The target was the copper resistance protein CopZ from Enterococcus, a small copper chaperone, and the starting design was an 82-residue minibinder. Structures and outcomes alike were computed, not measured, so every effect on binding should be read as a prediction.

Target sequence: MEKTVEMAGLSCEGCAANVRERFEAVAGVQSVSIDLSRKTATVTSDQVVDKAALDQALADTKYKIVNELA

Starting design: SSYIIMFGRMPMKDKNGEIVTVKYYADIYEENGKWYIFYKYEIKSNKKYKFKKSKISKKSTSEIIKEFKKEIKKEIEKELNQ

The two are predicted to dock like this:
Amino acid sequence: MEKTVEMAGLSCEGCAANVRERFEAVAGVQSVSIDLSRKTATVTSDQVVDKAALDQALADTKYKIVNELA
Amino acid sequence: SSYIIMFGRMPMKDKNGEIVTVKYYADIYEENGKWYIFYKYEIKSNKKYKFKKSKISKKSTSEIIKEFKKEIKKEIEKELNQ
Repeated sequence: MEKTVEMAGLSCEGCAANVRERFEAVAGVQSVSIDLSRKTATVTSDQVVDKAALDQALADTKYKIVNELA
Repeated sequence: SSYIIMFGRMPMKDKNGEIVTVKYYADIYEENGKWYIFYKYEIKSNKKYKFKKSKISKKSTSEIIKEFKKEIKKEIEKELNQ
């Protein structure tokens, strides 16, 4: 499956790398891409990954999911 | 301009038939309608660093990502079969 979300708090390359690292640790995630110009993140997975799982991966960070795009 | 940071992992068979996990990372830039890709991949701690420049100016972000994933898989398959 593939999920794309719009992000808040992505102000720099280091921020994108941190979000990428957090999402890559979510169970079943096979790939993560962070688009800094559009402030979006896309994950692909071999199991269902919902917004709540991604929100939990961002716990204790300044990064927030503000919209589900697909 | 666009800047994409990505990670991926995939299980692949080496020439001995053993399953290895391959990881790849990429920074993908768009500048003046051209795409630039800096990437690396790991096969059992062996790392390889590459640079790729595309002159195709009208590809979307999703098209570039899709093409890169296909190309990196083929490149690593060649490495594993040598």

The binder's first strand lay along the edge of a target strand, with Tyr3, Ile5, Phe7 and Arg9 forming backbone hydrogen bonds to the target's Leu36, Ile34, Val32 and Gln30, respectively. On one face of this pairing, the binder's Tyr3, Ile5, Phe7 and Tyr25 met a helical target surface comprising Glu13, Ala16, Arg20 and Glu24. On the other, the binder's Ile4 and Met6 rested against the target's Asp35 and Ser33, and Lys69, from the binder's helix, hydrogen-bonded to the target's Ser31. Each trial made one substitution in the best design so far and was compared with that design.

## Trial 1: Thr61Ser

Thr61Ser, in the binder's helix, was predicted to be beneficial. Threonine had only grazed the target's Asp35 and Arg38, whereas serine formed a hydrogen bond with Asp35. Both residues carry a hydroxyl, but losing the methyl group may have freed it to turn toward the carboxylate. Ser61 was carried forward.

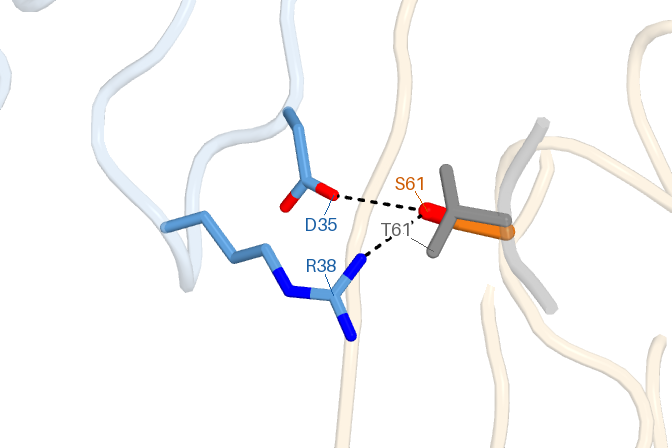
Thr61Ser beside the target's Asp35 and Arg38, with the old side chain in gray, the new one in orange and target residues in blue. Each close-up shows one of several predicted models, with close polar atoms joined by dashes; the text follows the consensus of the predictions, so the two can differ.

## Trial 2: Phe7Tyr

Phe7Tyr, in the binder's first strand, ranked far lower than the best design so far. Phenylalanine had lain against the target's Arg20 and Glu24 while its backbone paired with Val32. With tyrosine, the complex could not be modeled with confidence. The added hydroxyl may have found too little room, although no reliable contacts were available to confirm this.

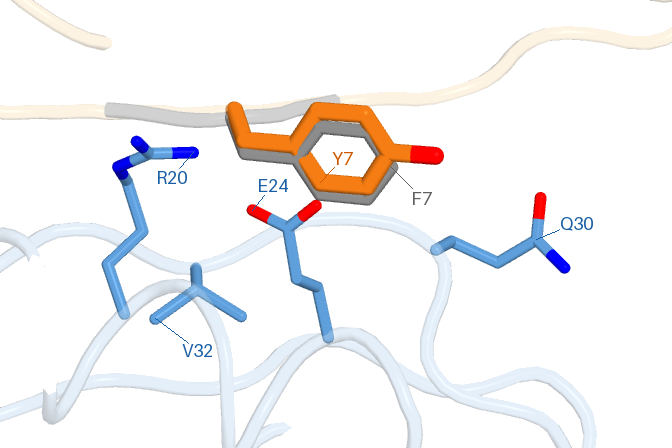
Phe7Tyr with the target's Arg20, Glu24, Gln30 and Val32.

## Trial 3: Ile5Gln

Ile5Gln, in the middle of the pairing strand, was expected to reduce affinity. In the best design so far, isoleucine sat against the target's Ala16, Ala17 and Arg20. Glutamine gave up that packing for a hydrogen bond to the backbone of the target's Glu13, while preserving the pairing with Ile34. The binder's Ser1 and Tyr3 also gained backbone hydrogen bonds to the target's Ser37, but the new bonds apparently did not make up for the lost fit.

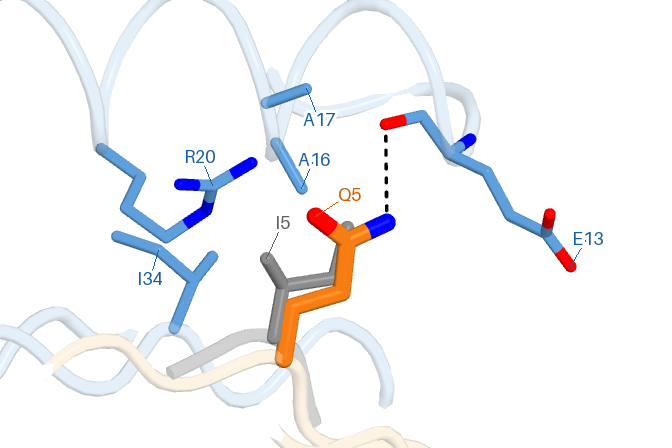
Ile5Gln with the target's Glu13, Ala16, Ala17, Arg20 and Ile34.

## Trial 4: Ile5Glu

The predicted effect of Ile5Glu was strongly negative. No dependable binding arrangement emerged to replace isoleucine's contacts with the target's Ala16, Ala17 and Arg20. Although glutamate could in principle pair with that arginine, it would also bring a negative charge against the alanines and near the target's Glu13. This may explain why it fared worse than the similarly shaped glutamine.

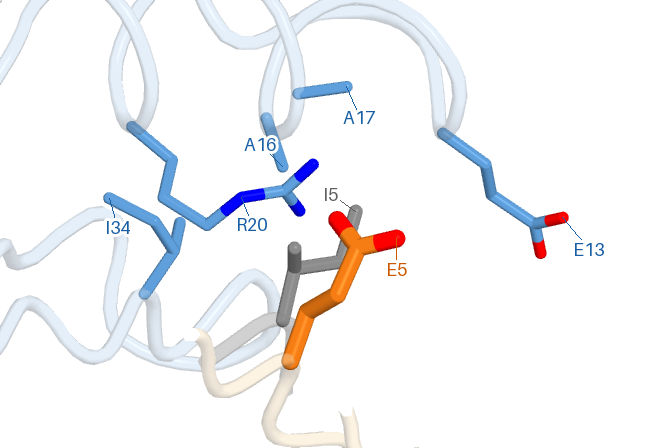
Ile5Glu with the target's Glu13, Ala16, Ala17, Arg20 and Ile34.

## Trial 5: Ile65Val

Ile65Val, in the binder's helix, was predicted to be neutral. Isoleucine had made only marginal contact with the target's Ser33, and the shorter valine made no consistent contact, so there was probably little to lose. Elsewhere, the binder's Arg9 gained a hydrogen bond to the backbone of the target's Val29. Ile65 stayed in place.

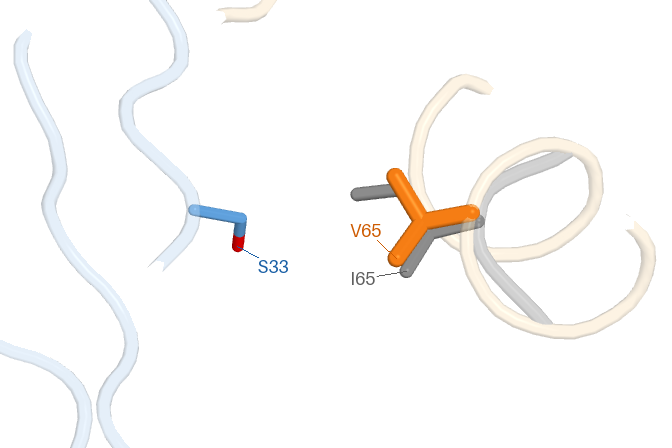
Ile65Val with the target's Ser33.

## Trial 6: Ile5Pro

Ile5Pro came out far behind in the prediction. Besides fitting against the target helix, isoleucine had paired through its backbone with the target's Ile34, and the proline variant could not be placed reliably. Proline lacks an amide hydrogen and restricts backbone geometry, so it probably disrupted the strand pairing.

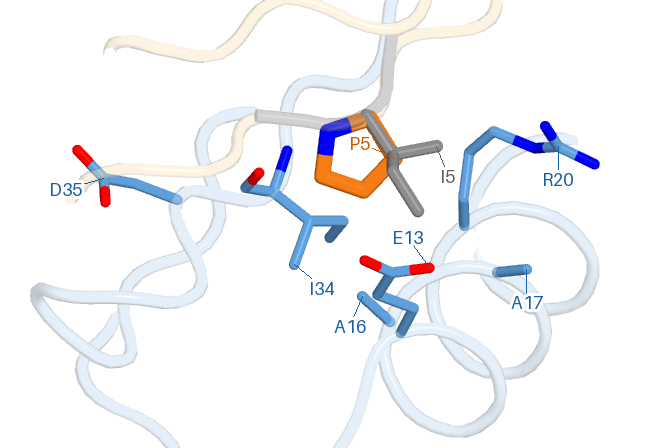
Ile5Pro laid onto the earlier design's pose, with the target's Glu13, Ala16, Ala17, Arg20, Ile34 and Asp35.

## Trial 7: Arg9Lys

Arg9Lys, at one end of the paired segment, left predicted affinity essentially unchanged. Lysine retained both the backbone pairing and the side-chain contact with the target's Gln30. Arginine's hydrogen bond to the backbone of the target's Glu24 was lost, as was one between the binder's Ser2 and the target's Ser37. Neither seemed essential with a long, positive side chain still present. The substitution was not adopted.

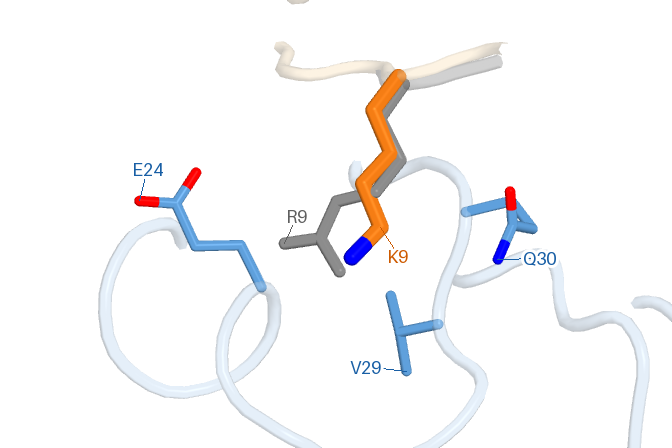
Arg9Lys with the target's Glu24, Val29 and Gln30.

## Trial 8: Tyr3Lys

At the other end of the paired segment, Tyr3Lys ranked level with the best design so far. Tyrosine had rested against the target's Glu13 and Leu36. Lysine formed a salt bridge with Glu13 and maintained both packing and backbone pairing with Leu36, while the binder's Ser2 lost its bond to the target's Ser37. The charge pair appeared to be an even trade for the ring, and Tyr3 was retained.

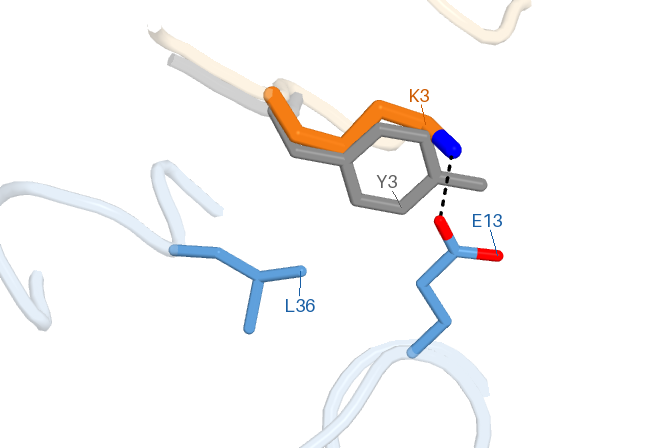
Tyr3Lys with the target's Glu13 and Leu36.

## Trial 9: Ile65Phe

Ile65Phe was predicted to be strongly deleterious. Isoleucine had just reached the target's Ser33, and with phenylalanine no trustworthy complex was obtained. Since the smaller valine had been tolerated, a plausible inference is that the rigid ring crowded either the target strand or the binder's own structure.

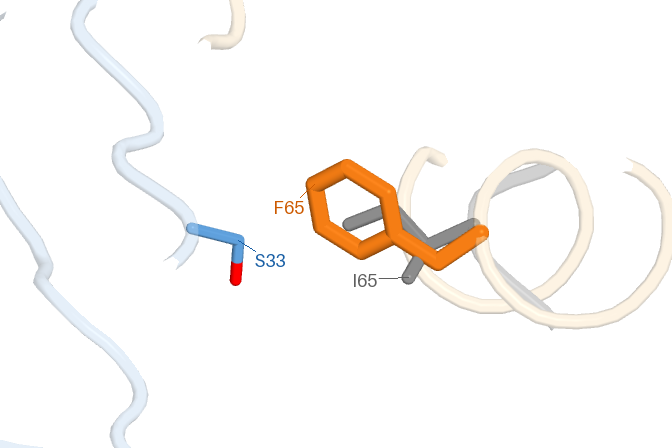
Ile65Phe with the target's Ser33.

## Trial 10: Tyr25His

Tyr25His, in the binder's second strand, came out behind in the prediction. Tyrosine had leaned against the target's Arg20, which the smaller histidine scarcely reached. The binder's Ile5 also lost contact with Arg20, although Ser1 gained a backbone hydrogen bond to the target's Ser37. The larger ring may have helped hold the flexible arginine against the binder.

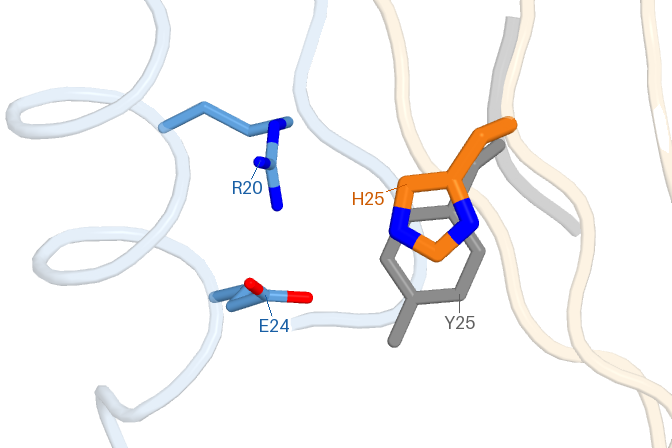
Tyr25His with the target's Arg20 and Glu24.

## Trial 11: Ile65Glu

Ile65Glu was expected to enhance affinity. Glutamate turned a glancing contact with the target's Ser33 into a hydrogen bond, despite lying near the like-charged Asp35. The binder's Phe7 gained contact with the target's Val32, while Ser2 and Lys69 lost their hydrogen bonds to the target's Ser37 and Ser31, respectively. A flexible acceptor seemed to suit this polar spot better than the hydrophobic residues tried. Glu65 joined Ser61 in the best design so far.

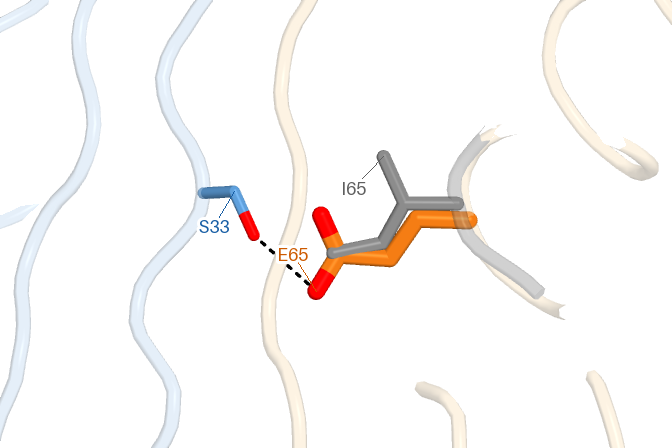
Ile65Glu with the target's Ser33.

## Trial 12: Phe7Leu

For Phe7Leu, the predicted effect was strongly negative. Phenylalanine had by then been in contact with the target's Arg20, Glu24 and Val32, whereas the leucine variant yielded no credible placement. Hydrophobicity alone therefore seemed insufficient. Together with the tyrosine result, this suggested a need for a flat ring of closely matched size.

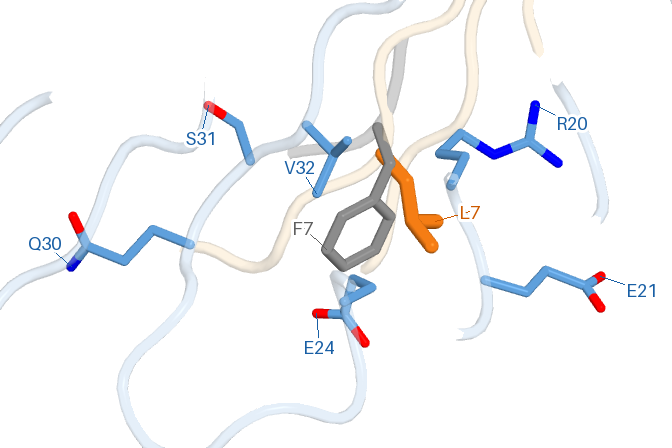
Phe7Leu with the target's Arg20, Glu21, Glu24, Gln30, Ser31 and Val32.

## Trial 13: Ile5Thr

Ile5Thr came out ahead in the prediction. Like isoleucine, threonine contacted the target's Ala16 and Arg20 and paired with the backbone of Ile34. It lost contact with Ala17 but added packing against Ile34 and a hydrogen bond to Arg20. The binder's Tyr3, Tyr25 and Tyr29 gained contacts with the target's Ala16, Glu24 and Glu13, respectively, while Phe7 lost its side-chain contact with the target's Val32.

Unlike glutamine, glutamate and proline, threonine shares isoleucine's strand-favoring branch at the beta carbon. Its smaller size may also have let neighboring residues settle closer to the target. Thr5 was carried forward with Ser61 and Glu65.

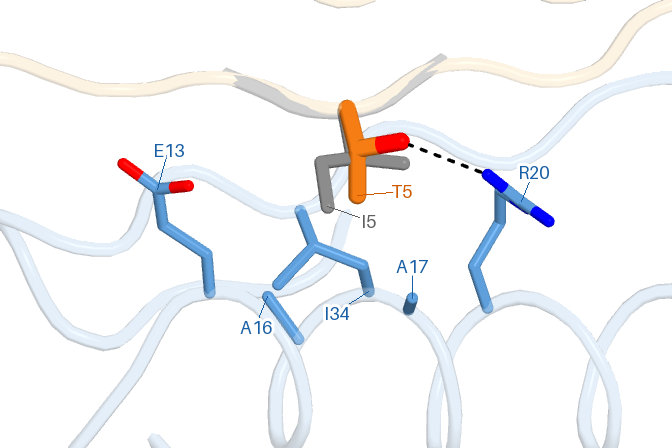
Ile5Thr with the target's Glu13, Ala16, Ala17, Arg20 and Ile34.

## Trial 14: Tyr3Phe

Tyr3Phe had no clear predicted effect. Phenylalanine reproduced tyrosine's contacts with the target's Glu13, Ala16 and Leu36, including the backbone pairing with Leu36. The hydroxyl thus appeared dispensable, in keeping with the earlier tolerance of lysine here. Tyr3 remained.

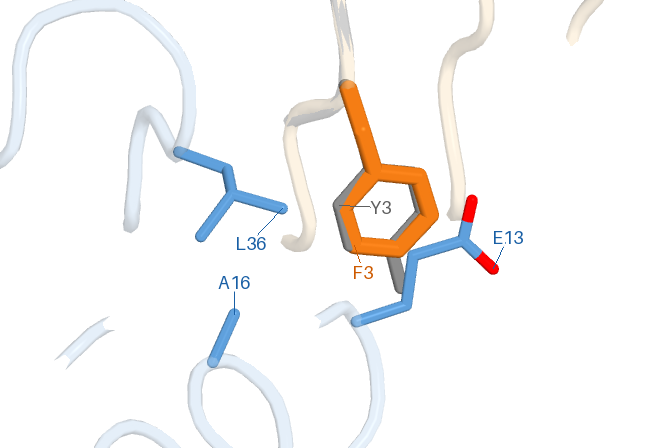
Tyr3Phe with the target's Glu13, Ala16 and Leu36.

## Trial 15: Phe7His

Phe7His ranked lower than the best design so far. Histidine preserved the contacts with the target's Arg20 and Glu24 and the pairing with Val32, and added a hydrogen bond to Glu24. However, the binder's Tyr25 lost both its hydrogen bond and its packing with Glu24, and Arg9 no longer rested against the target's Gln30. A compact, flat ring may explain why histidine cost less than tyrosine or leucine, but its new bond seemed to come at its neighbors' expense.

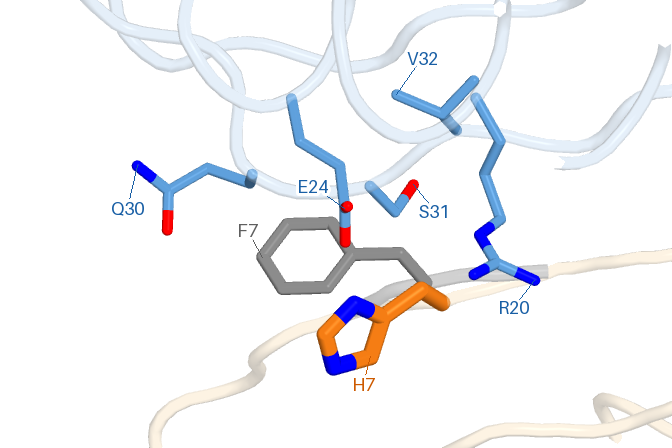
Phe7His with the target's Arg20, Glu24, Gln30, Ser31 and Val32.

## Trial 16: Gly8Ala

Gly8Ala, in the pairing strand, was predicted to be neutral. Glycine had only brushed the target's Gln30 and Ser31, and alanine's methyl group made firmer contact with Ser31. The binder's Glu65 was also no longer close to the target's Asp35. Both changes looked favorable, and the contacts did not explain the absence of a gain. Gly8 was kept.

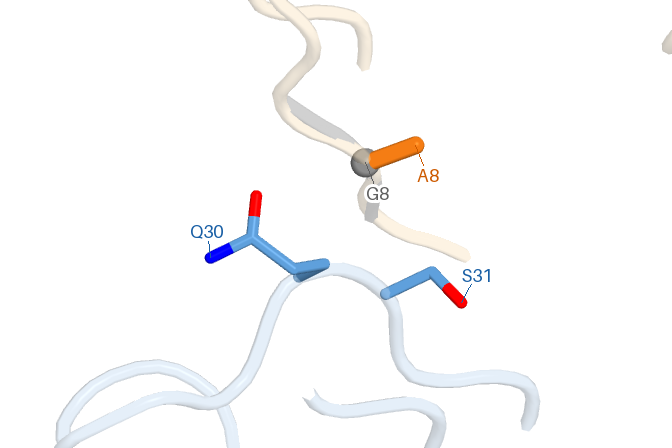
Gly8Ala with the target's Gln30 and Ser31.

## Trial 17: Gly8Gln

Gly8Gln came out about even in the prediction. Glutamine lay against the target's Ser31, which glycine had hardly reached, and the binder's Phe7 gained contact with that serine too. The binder's Glu65 again moved clear of the target's Asp35. The position evidently had room for a longer side chain but drew little benefit from it, and glycine stayed.

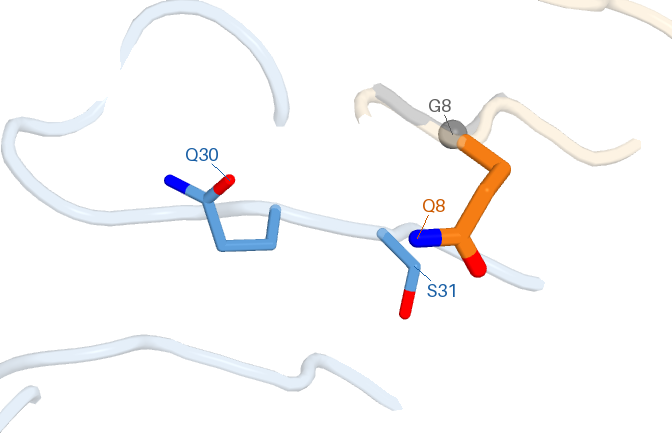
Gly8Gln with the target's Gln30 and Ser31.

## Trial 18: Arg9Met

Arg9Met was expected to reduce affinity sharply. Arginine had paired with and rested against the target's Gln30 while hydrogen-bonding to the backbone of Val29. With methionine, the binder's position on the target became uncertain. Because lysine had been tolerated without a side-chain hydrogen bond, the missing positive charge was a likelier cause than the loss of any particular bond.

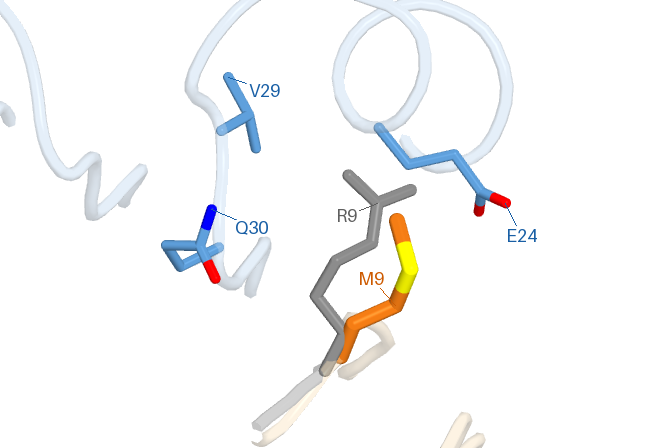
Arg9Met laid onto the earlier design's pose, with the target's Glu24, Val29 and Gln30.

## Trial 19: Met6Phe

Met6Phe, in the pairing strand, was predicted to be deleterious. Both residues lay against the target's Ser33, and the only other change was that the binder's Glu65 no longer sat near the target's Asp35. These contacts did not account for the loss, though a rigid ring may have fitted less easily than flexible methionine. Met6 was retained.

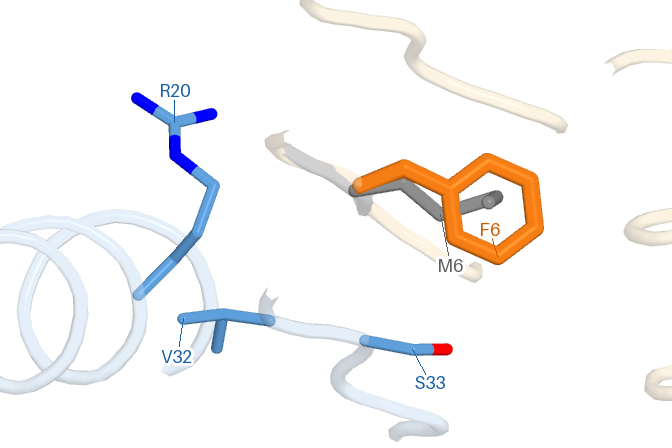
Met6Phe with the target's Arg20, Val32 and Ser33.

## The final design

The best design overall combined Ile5Thr, Thr61Ser and Ile65Glu. It ranked far higher than the starting design in the prediction, and its interface was modeled with confidence.

Final design: SSYITMFGRMPMKDKNGEIVTVKYYADIYEENGKWYIFYKYEIKSNKKYKFKKSKISKKSSSEIEKEFKKEIKKEIEKELNQ

The original strand pairing persisted, now flanked by hydrogen bonds from the binder's Thr5, Tyr25 and Tyr29 to the target's Arg20, Glu24 and Glu13, respectively. From the binder's helix, Ser61 bonded to the target's Asp35 and Arg38, and Glu65 to Ser33.

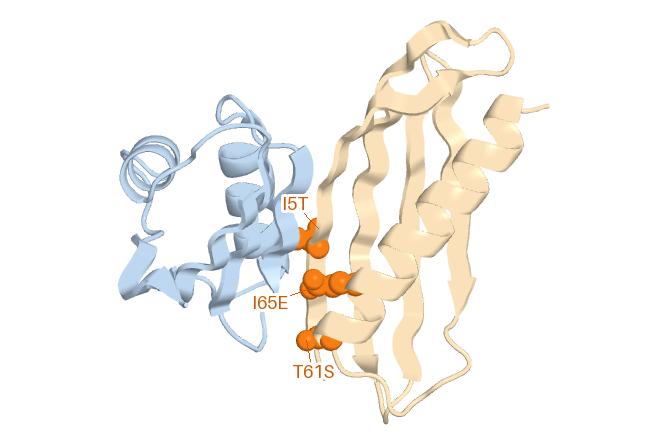
The final complex, with the target in pale blue, the binder in pale orange and side chains that differ from the start as orange spheres.

## What the target wants from a binder

The predictions favored an unbroken strand, paired through binder positions 3, 5, 7 and 9 with the target's edge from Gln30 to Leu36. Facing the target helix around Arg20, they favored a small, beta-branched residue at position 5, with threonine the best tried, phenylalanine at 7, and tyrosine over histidine at 25. Position 9 appeared to need a long, positive side chain. In the binder's helix, the predictions favored polar partners for the target's Asp35 and Ser33, namely serine at 61 and glutamate at 65. Positions 3 and 8 tolerated every replacement tried.

The predictions argued against proline, glutamine or glutamate at position 5, tyrosine, leucine or histidine at 7, methionine at 9, and phenylalanine at 6 or 65. Each retained substitution added a hydrogen bond, but so did some that ranked lower, suggesting that a new bond helped only when the surrounding fit was largely preserved.